The target was the type III secretion chaperone SycN from Rhodospirillales.

Target sequence: MSWFAELVGEFGRSAGIDSLRPGDDGAVQFAFANGDVLFFEEGRDELLVYLLREIPAHEPEIKLRALALCSPERPWPWPVQAGLRGADRLLFLLRLPRREASLSSLEKALDTLLRLHQATRAR

Starting nanobody, numbered sequentially along the chain: QVQLQESGGGLVQPGGSLRLSCAASGFTFDIPSMRWYRQAPGEEREFVAFIFGDGSFTNYADSVKGRFTISRDNGKNTLYLQMNSLKPEDTAVYFCVARDSNPNDSWGQGTQVTVSS

Predicted complex (target, then binder):
Amino acid sequence: MSWFAELVGEFGRSAGIDSLRPGDDGAVQFAFANGDVLFFEEGRDELLVYLLREIPAHEPEIKLRALALCSPERPWPWPVQAGLRGADRLLFLLRLPRREASLSSLEKALDTLLRLHQATRAR
Amino acid sequence: QVQLQESGGGLVQPGGSLRLSCAASGFTFDIPSMRWYRQAPGEEREFVAFIFGDGSFTNYADSVKGRFTISRDNGKNTLYLQMNSLKPEDTAVYFCVARDSNPNDSWGQGTQVTVSS
């Protein structure tokens, strides 16, 4: 069993989710009650963690703030990337080196992604 | 290391309710997830409920789903478990668990819940 599959399985069990495994696209996903979707993917010697959230299509400030949050001068635990899916879904993505991938760091990554999305809405 | 203090356990009749609390203190205030486990005499610890963030993600063991509600106070490091429609099978020591900045989970000392006719 790969390190990725083991880590994802351990996360699932610690959250009370049995038999968590990659879907057809090779990603593991969780749909939250608020419509957010969390993804885990195995990259080359790294863990990819990203969170997709629906945003209003006609609020360009959200996209501008998302870009500003990706600045390497910001004190996020990992480098931050942002992207769009369609006109109305924003994602932030974190890349965790394999040596840092653990249950603790995965949960910290998810917390970071939630904070990033919240910061696009702050005034 | 974070310190956890459970309270709210006690003796209750079947069908009754209890609310457990867990106060977190120590060196960390940013605890992304918290959970409840329980252990009956002679049995292994059993997952009960999980909460992430301020409630953006929660999950429950099938045996308690619909009867128990996990929550936390957004402004405090306090975890709650509202237990309704209690059954004798819910009798156990209930533990609060937090994942802090270290790789290991922190566990409270537990609080006894006894459901007896």

All structures and binding effects here came from computation, and none was measured.

## Candidate 1: N102I

N102I, in CDR3, was predicted to diminish binding relative to the starting template. The asparagine had only grazed target S104, and with isoleucine the complex could not be placed reliably. A hydrophobic side chain may suit that polar spot poorly, though so faint a contact explained little.

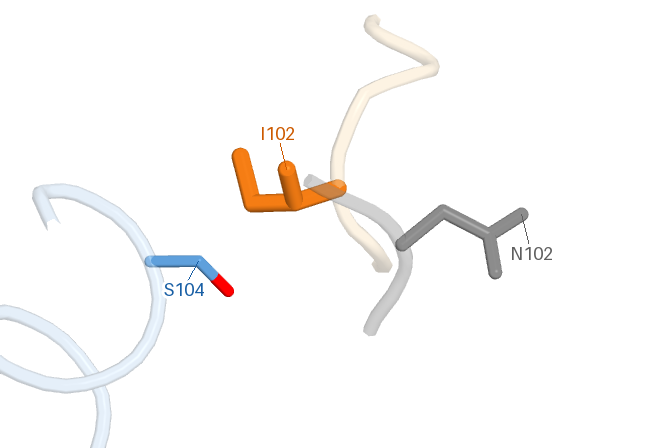
N102I near target S104, with the old side chain in gray, the new one in orange and target residues in blue. Throughout, dashed lines are the polar contacts of just the one model drawn; the text goes by what most predictions agree on, which may be fewer bonds.

## Candidate 2: S33L/F50Y

The prediction for S33L/F50Y was diminished binding. In CDR1, S33 had hydrogen-bonded to target E107, which a leucine side chain cannot do. In CDR2, F50 had rested against target A15, where tyrosine would bring a hydroxyl to a nonpolar contact. No dependable pose emerged, and either edit could have been responsible.

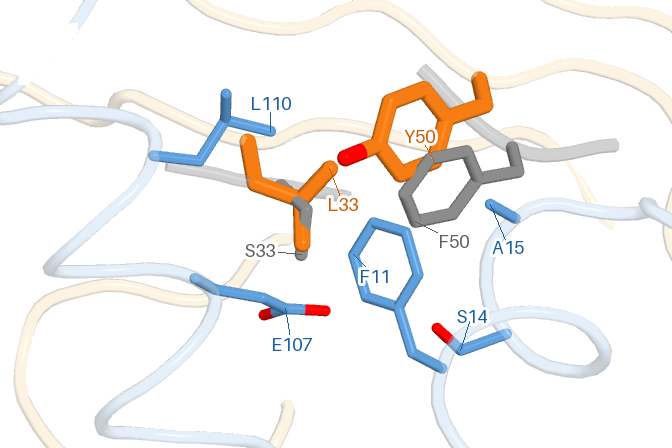
S33L/F50Y with target F11, S14, A15, E107 and L110.

## Candidate 3: D30W/F52I

D30W/F52I was predicted to diminish binding. D30 in CDR1 had formed a salt bridge with target R115, while also lying near the like-charged D111. F52 in CDR2 had covered target E107, L110, D111 and L114. The pair removed both a charge and a broad aromatic surface, leaving the binding mode uncertain and the two effects inseparable.

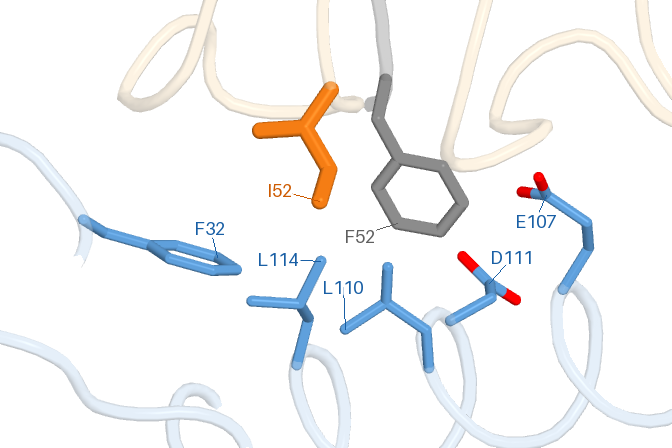
F52I with target F32, E107, L110, D111 and L114.

## Candidate 4: P32R

P32R, in CDR1, was predicted to boost binding greatly and became the template. Proline had simply leaned on target E107 and D111, whereas arginine formed a salt bridge with D111. A positive charge on this acidic helix face was the likely benefit.

The pose also shifted. Binder I31 gained contact with target D111 and L114, and binder F52 traded E107 and D111 for target F32. Binder D30 lost its bridge to target R115.

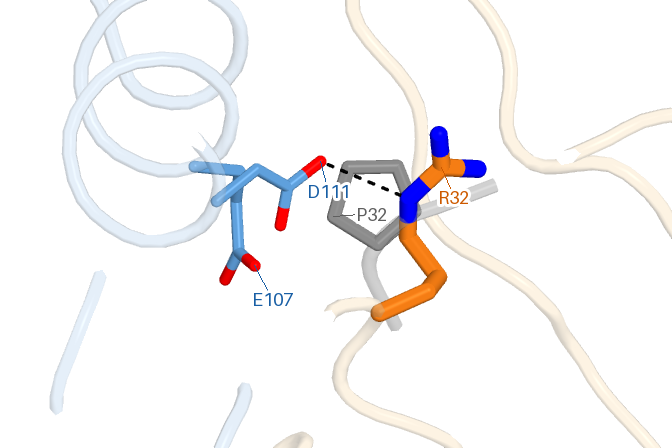
P32R beside target E107 and D111.

## Candidate 5: F52L/S56E

Predicted binding diminished sharply with the CDR2 pair F52L/S56E. F52 had sat against the hydrophobic target residues F32, L110 and L114, and S56 against target F32 and N34. The variant had no trustworthy pose. Leucine may have filled the hydrophobic patch less well, or glutamate may have been unwelcome near target D36.

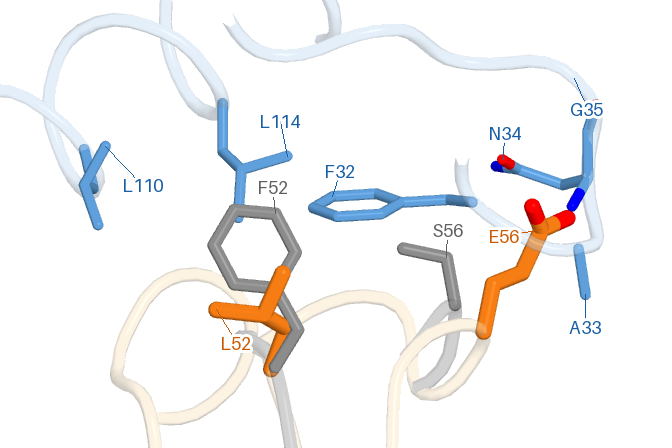
F52L/S56E laid onto the template's pose, with target F32, A33, N34, G35, L110 and L114.

## Candidate 6: R32Y/F57L

R32Y/F57L was predicted to diminish binding substantially. Tyrosine gave up the arginine's salt bridge to target D111 and only brushed E107. In CDR2, F57 had contacted target I17 and F32, while leucine met F32, D36 and L114. New hydrogen bonds from binder S56 and R99 did not rescue the design. The missing salt bridge was a plausible cause, but the edits were not separated.

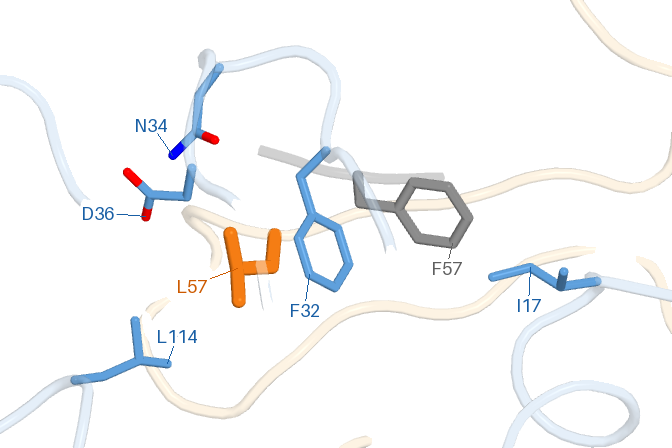
F57L among target I17, F32, N34, D36 and L114.

## Candidate 7: S56G/S101A

For S56G/S101A, the prediction was greatly diminished binding. S56 had touched target F32 and N34, and S101 in CDR3 had contacted target K108 and made a backbone hydrogen bond to S104. Both edits removed a small polar side chain, but without a reliable pose it was unclear which mattered.

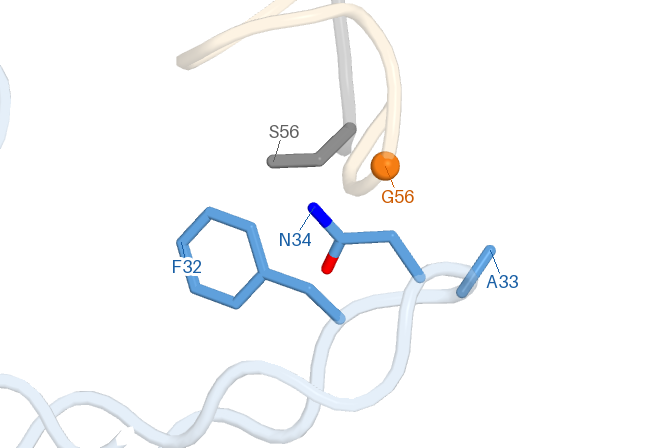
S56G next to target F32, A33 and N34.

## Candidate 8: F57M

F57M alone was predicted to diminish binding severely. The phenylalanine had nestled against target I17 and F32, and the methionine variant found no convincing placement. Methionine is also hydrophobic, so its slender, flexible shape may have been the problem.

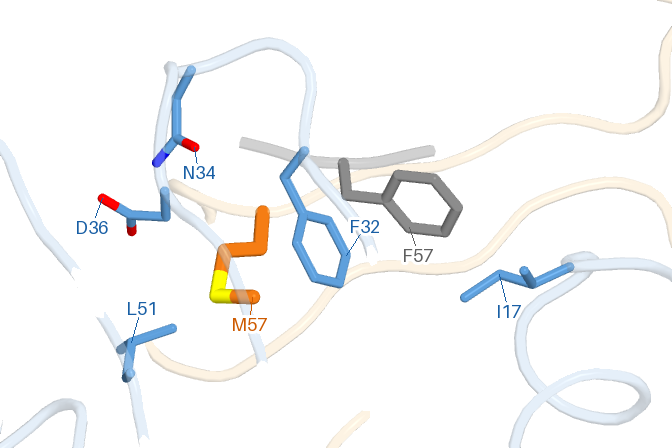
F57M with target I17, F32, N34, D36 and L51.

## Candidate 9: D54P/S56D

The CDR2 edits D54P/S56D greatly diminished predicted binding. D54 had paired with target R53 despite lying close to the like-charged D36. Proline removed that salt bridge and would restrict the loop, while aspartate put a negative charge where S56 had met target F32 and N34. Any of these could explain why the pose became uncertain.

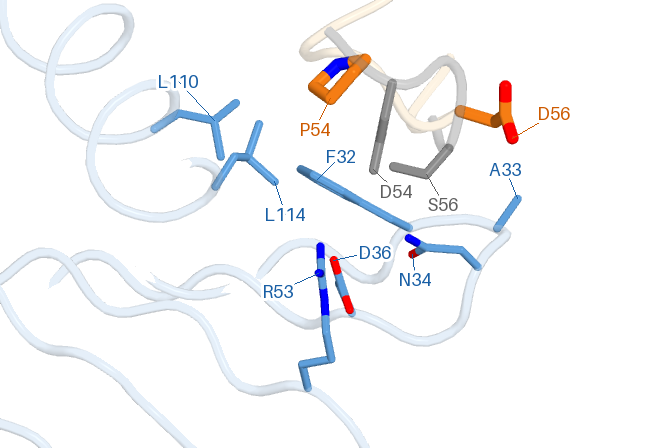
D54P/S56D with target F32, N34, D36 and R53.

## Candidate 10: T28I/I31L

T28I/I31L, both in CDR1, was predicted to diminish binding. Threonine's hydrogen bond to target R115 became a simple packing contact. L31 kept target L114 and R115 but lost the contact I31 had made with D111. Farther away, binder S56 let go of target F32 and binder S101 of target K108, suggesting a generally looser fit.

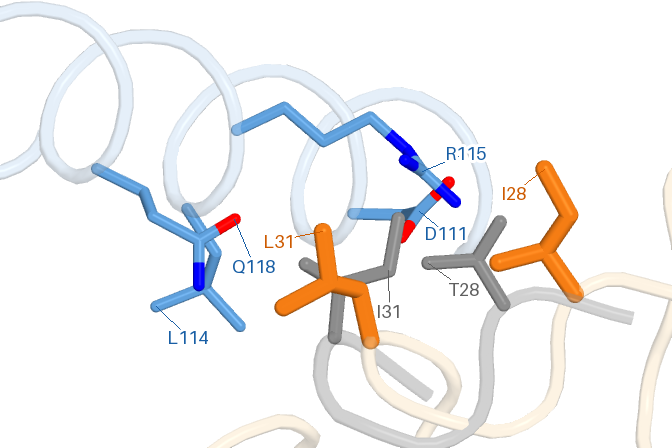
T28I/I31L with target D111, L114, R115 and Q118.

## Candidate 11: P103A

With P103A in CDR3, binding was predicted to diminish sharply. The proline had made no consistent contact with the target, yet the alanine variant could not be positioned with confidence. The contacts did not explain this, although proline might have supported the loop shape in this template.

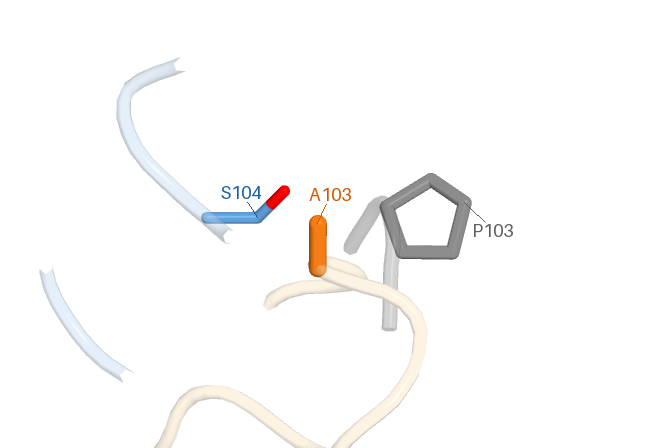
P103A near target S104.

## Candidate 12: D30Y

D30Y was predicted to diminish binding heavily. In this template D30 only skimmed target Q118, and tyrosine left the pose unresolved. The contacts offered no clear reason, but both candidates with a large aromatic here had fared poorly.

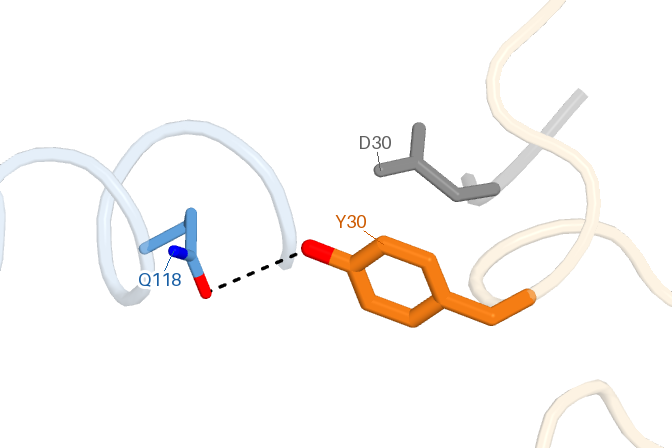
D30Y near target Q118.

## Candidate 13: S56G/N102D

S56G/N102D was predicted to boost binding, and both edits joined the template. In place of serine's packing against target F32 and N34, G56 made a backbone-to-backbone hydrogen bond with target A33. D102 turned a glancing contact into hydrogen bonds with target S102 and S104, including the S104 backbone. A carboxylate is well suited to such hydroxyl and amide donors.

The pose moved, and binder R32 switched its salt bridge from target D111 to E107, while binder F50 reached target F11. S56G had also been part of candidate 7, so its partner edit seemed to matter, but neither edit was tested alone.

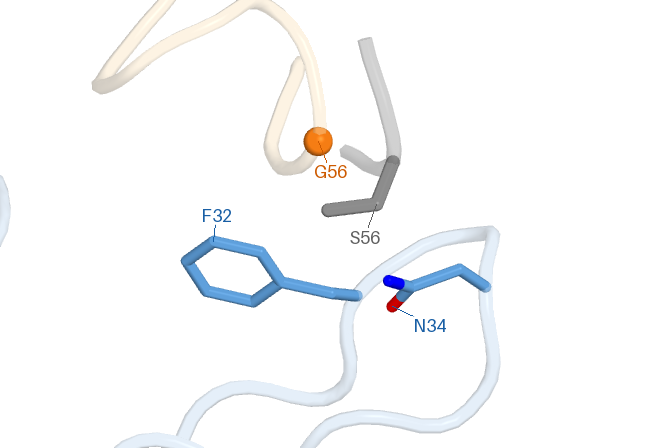
S56G beside target F32 and N34.

## Candidate 14: F57L/P103A

A boost in binding was predicted for F57L/P103A, which became the next template. F57 had lain against target F30 and F32, whereas L57 contacted F32, D36, L110 and L114, spanning strand and helix. A103 settled against target L103 and S104, where proline had made no lasting contact. In the shifted pose, binder R32 bridged to target D111 again and binder F50 gained target F32.

Both edits had appeared in losing candidates, P103A by itself. Their value therefore seemed to depend on each other or on the newer template.

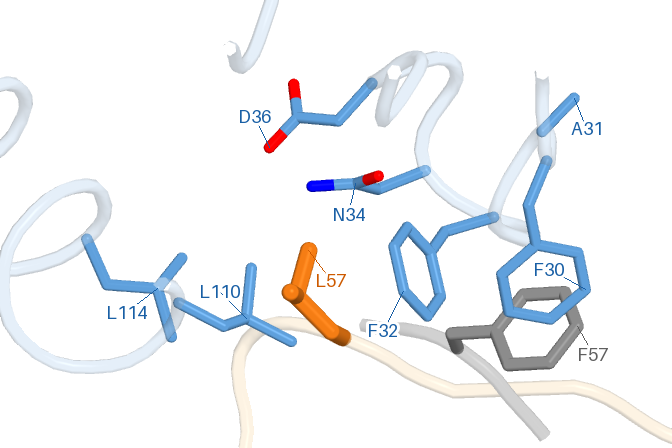
F57L among target F30, F32, D36, L110 and L114.

## Candidate 15: R32N/L57I

R32N/L57I was predicted to diminish binding markedly. R32 had run along target E107 and K108 and paired with D111, a role that short, neutral asparagine could hardly fill. Isoleucine branches closer to the backbone than leucine and may have fitted less well against target F32, D36, L110 and L114. No credible pose remained to distinguish these explanations.

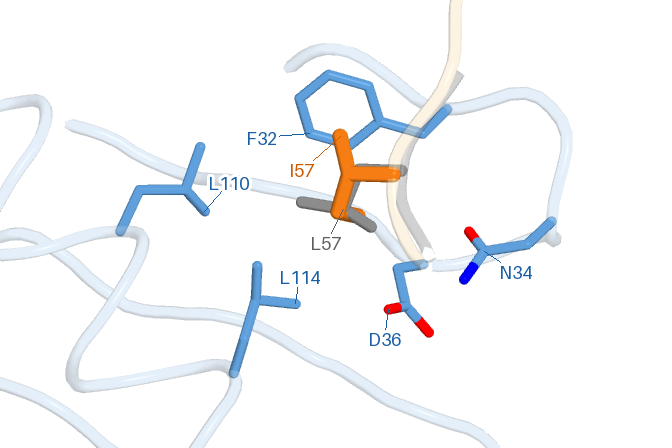
L57I with target F32, N34, D36, L110 and L114.

## Candidate 16: G56V

G56V left predicted binding essentially unchanged, so the template kept glycine. G56 had made a backbone hydrogen bond to target N34, while valine only lightly touched target N34, D36 and R53. The position apparently tolerated a small nonpolar side chain without profiting from it.

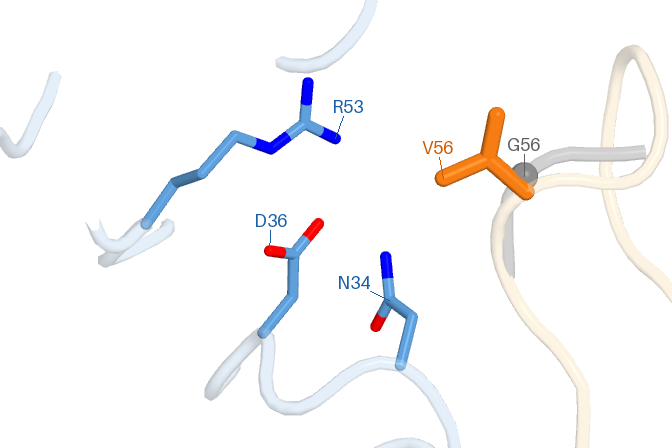
G56V near target N34, D36 and R53.

## Candidate 17: F50W

F50W was predicted to boost binding and was carried forward. Phenylalanine had contacted target S14, A15 and F32. Tryptophan kept A15 and F32 and exchanged S14 for F11, so the larger ring probably filled this hydrophobic site better. The gain came despite the loss of backbone hydrogen bonds from binder T58 to target A33 and from binder S101 to target S104.

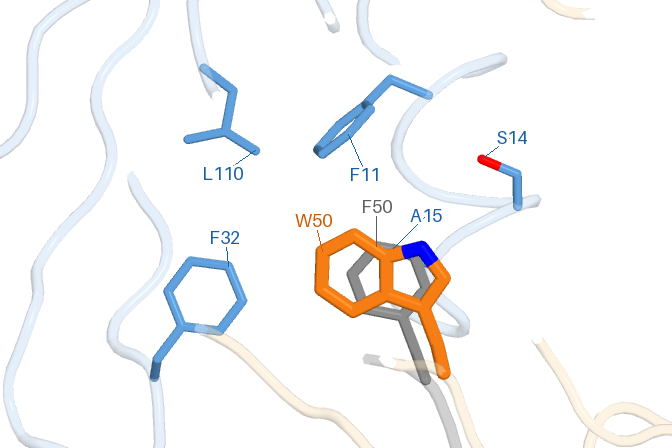
F50W with target F11, S14, A15, F32 and L110.

## Candidate 18: F52I

On its own, F52I was predicted to diminish binding greatly. Isoleucine held on to target L110 and L114 but lost the ring's contacts with E107 and D111. Binder R32 also lost its packing and its salt bridge to target D111, and a new hydrogen bond from binder S33 to target E107 did not compensate. The ring may have both covered the helix and held the pose that arginine needed.

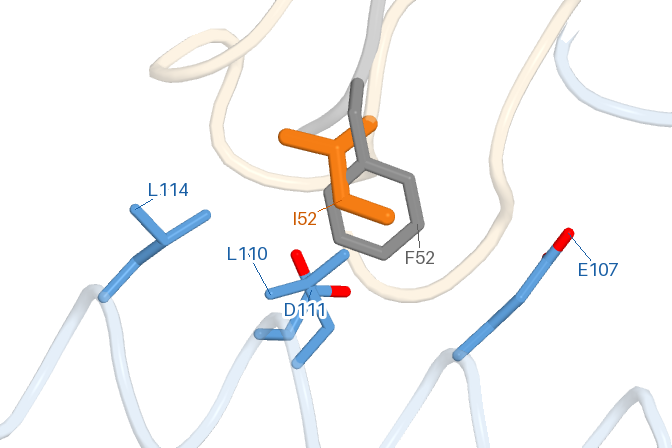
F52I against target E107, L110, D111 and L114.

## What the predictions favored

The best design was candidate 17, carrying P32R/F50W/S56G/F57L/N102D/P103A. It had a confidently modelled interface and was predicted to bind far better than the starting nanobody.

Final sequence: QVQLQESGGGLVQPGGSLRLSCAASGFTFDIRSMRWYRQAPGEEREFVAWIFGDGGLTNYADSVKGRFTISRDNGKNTLYLQMNSLKPEDTAVYFCVARDSDANDSWGQGTQVTVSS

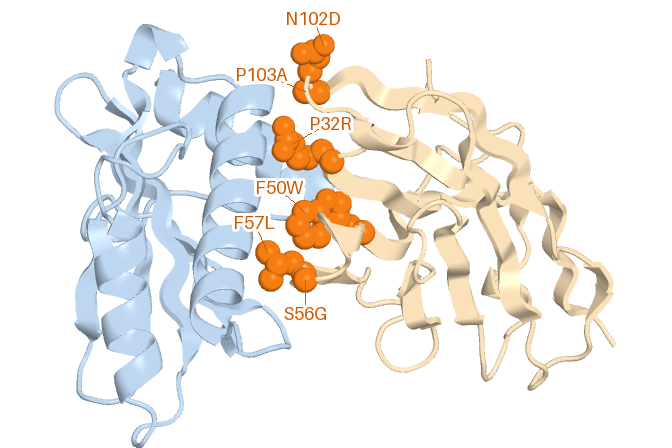
The final complex, with the target in pale blue, the binder in pale orange and the side chains that differ from the start as orange spheres.

The predictions favored hydrophobic side chains over the target patch formed by F11, A15, F32, L110 and L114: tryptophan at binder position 50, phenylalanine at 52 and, in the later pose, leucine at 57. They also favored positive charge opposite the acidic helix face, with binder R32 paired to target D111 and binder R99 to target E107.

Around that core, binder F47 and N59 met target A15 and G16, and binder R35 and R99 met target S14. Position 56 did equally well with glycine or valine, and a small A103 fitted against target L103 and S104. Aspartate at 102 arrived in a winning pair, though its hydrogen bonds were not among the final interface's main contacts.

The clearest thing to avoid was an aliphatic replacement for F52, since every candidate with one lost ground. So did those that removed R32, put an acid at 56 or put an aromatic at 30, although most of these were paired edits. Methionine at 57 and isoleucine at 102 were each unfavorable alone. Those results belonged to particular templates, and as P103A showed, an edit disfavored in one setting could be part of an improvement in another.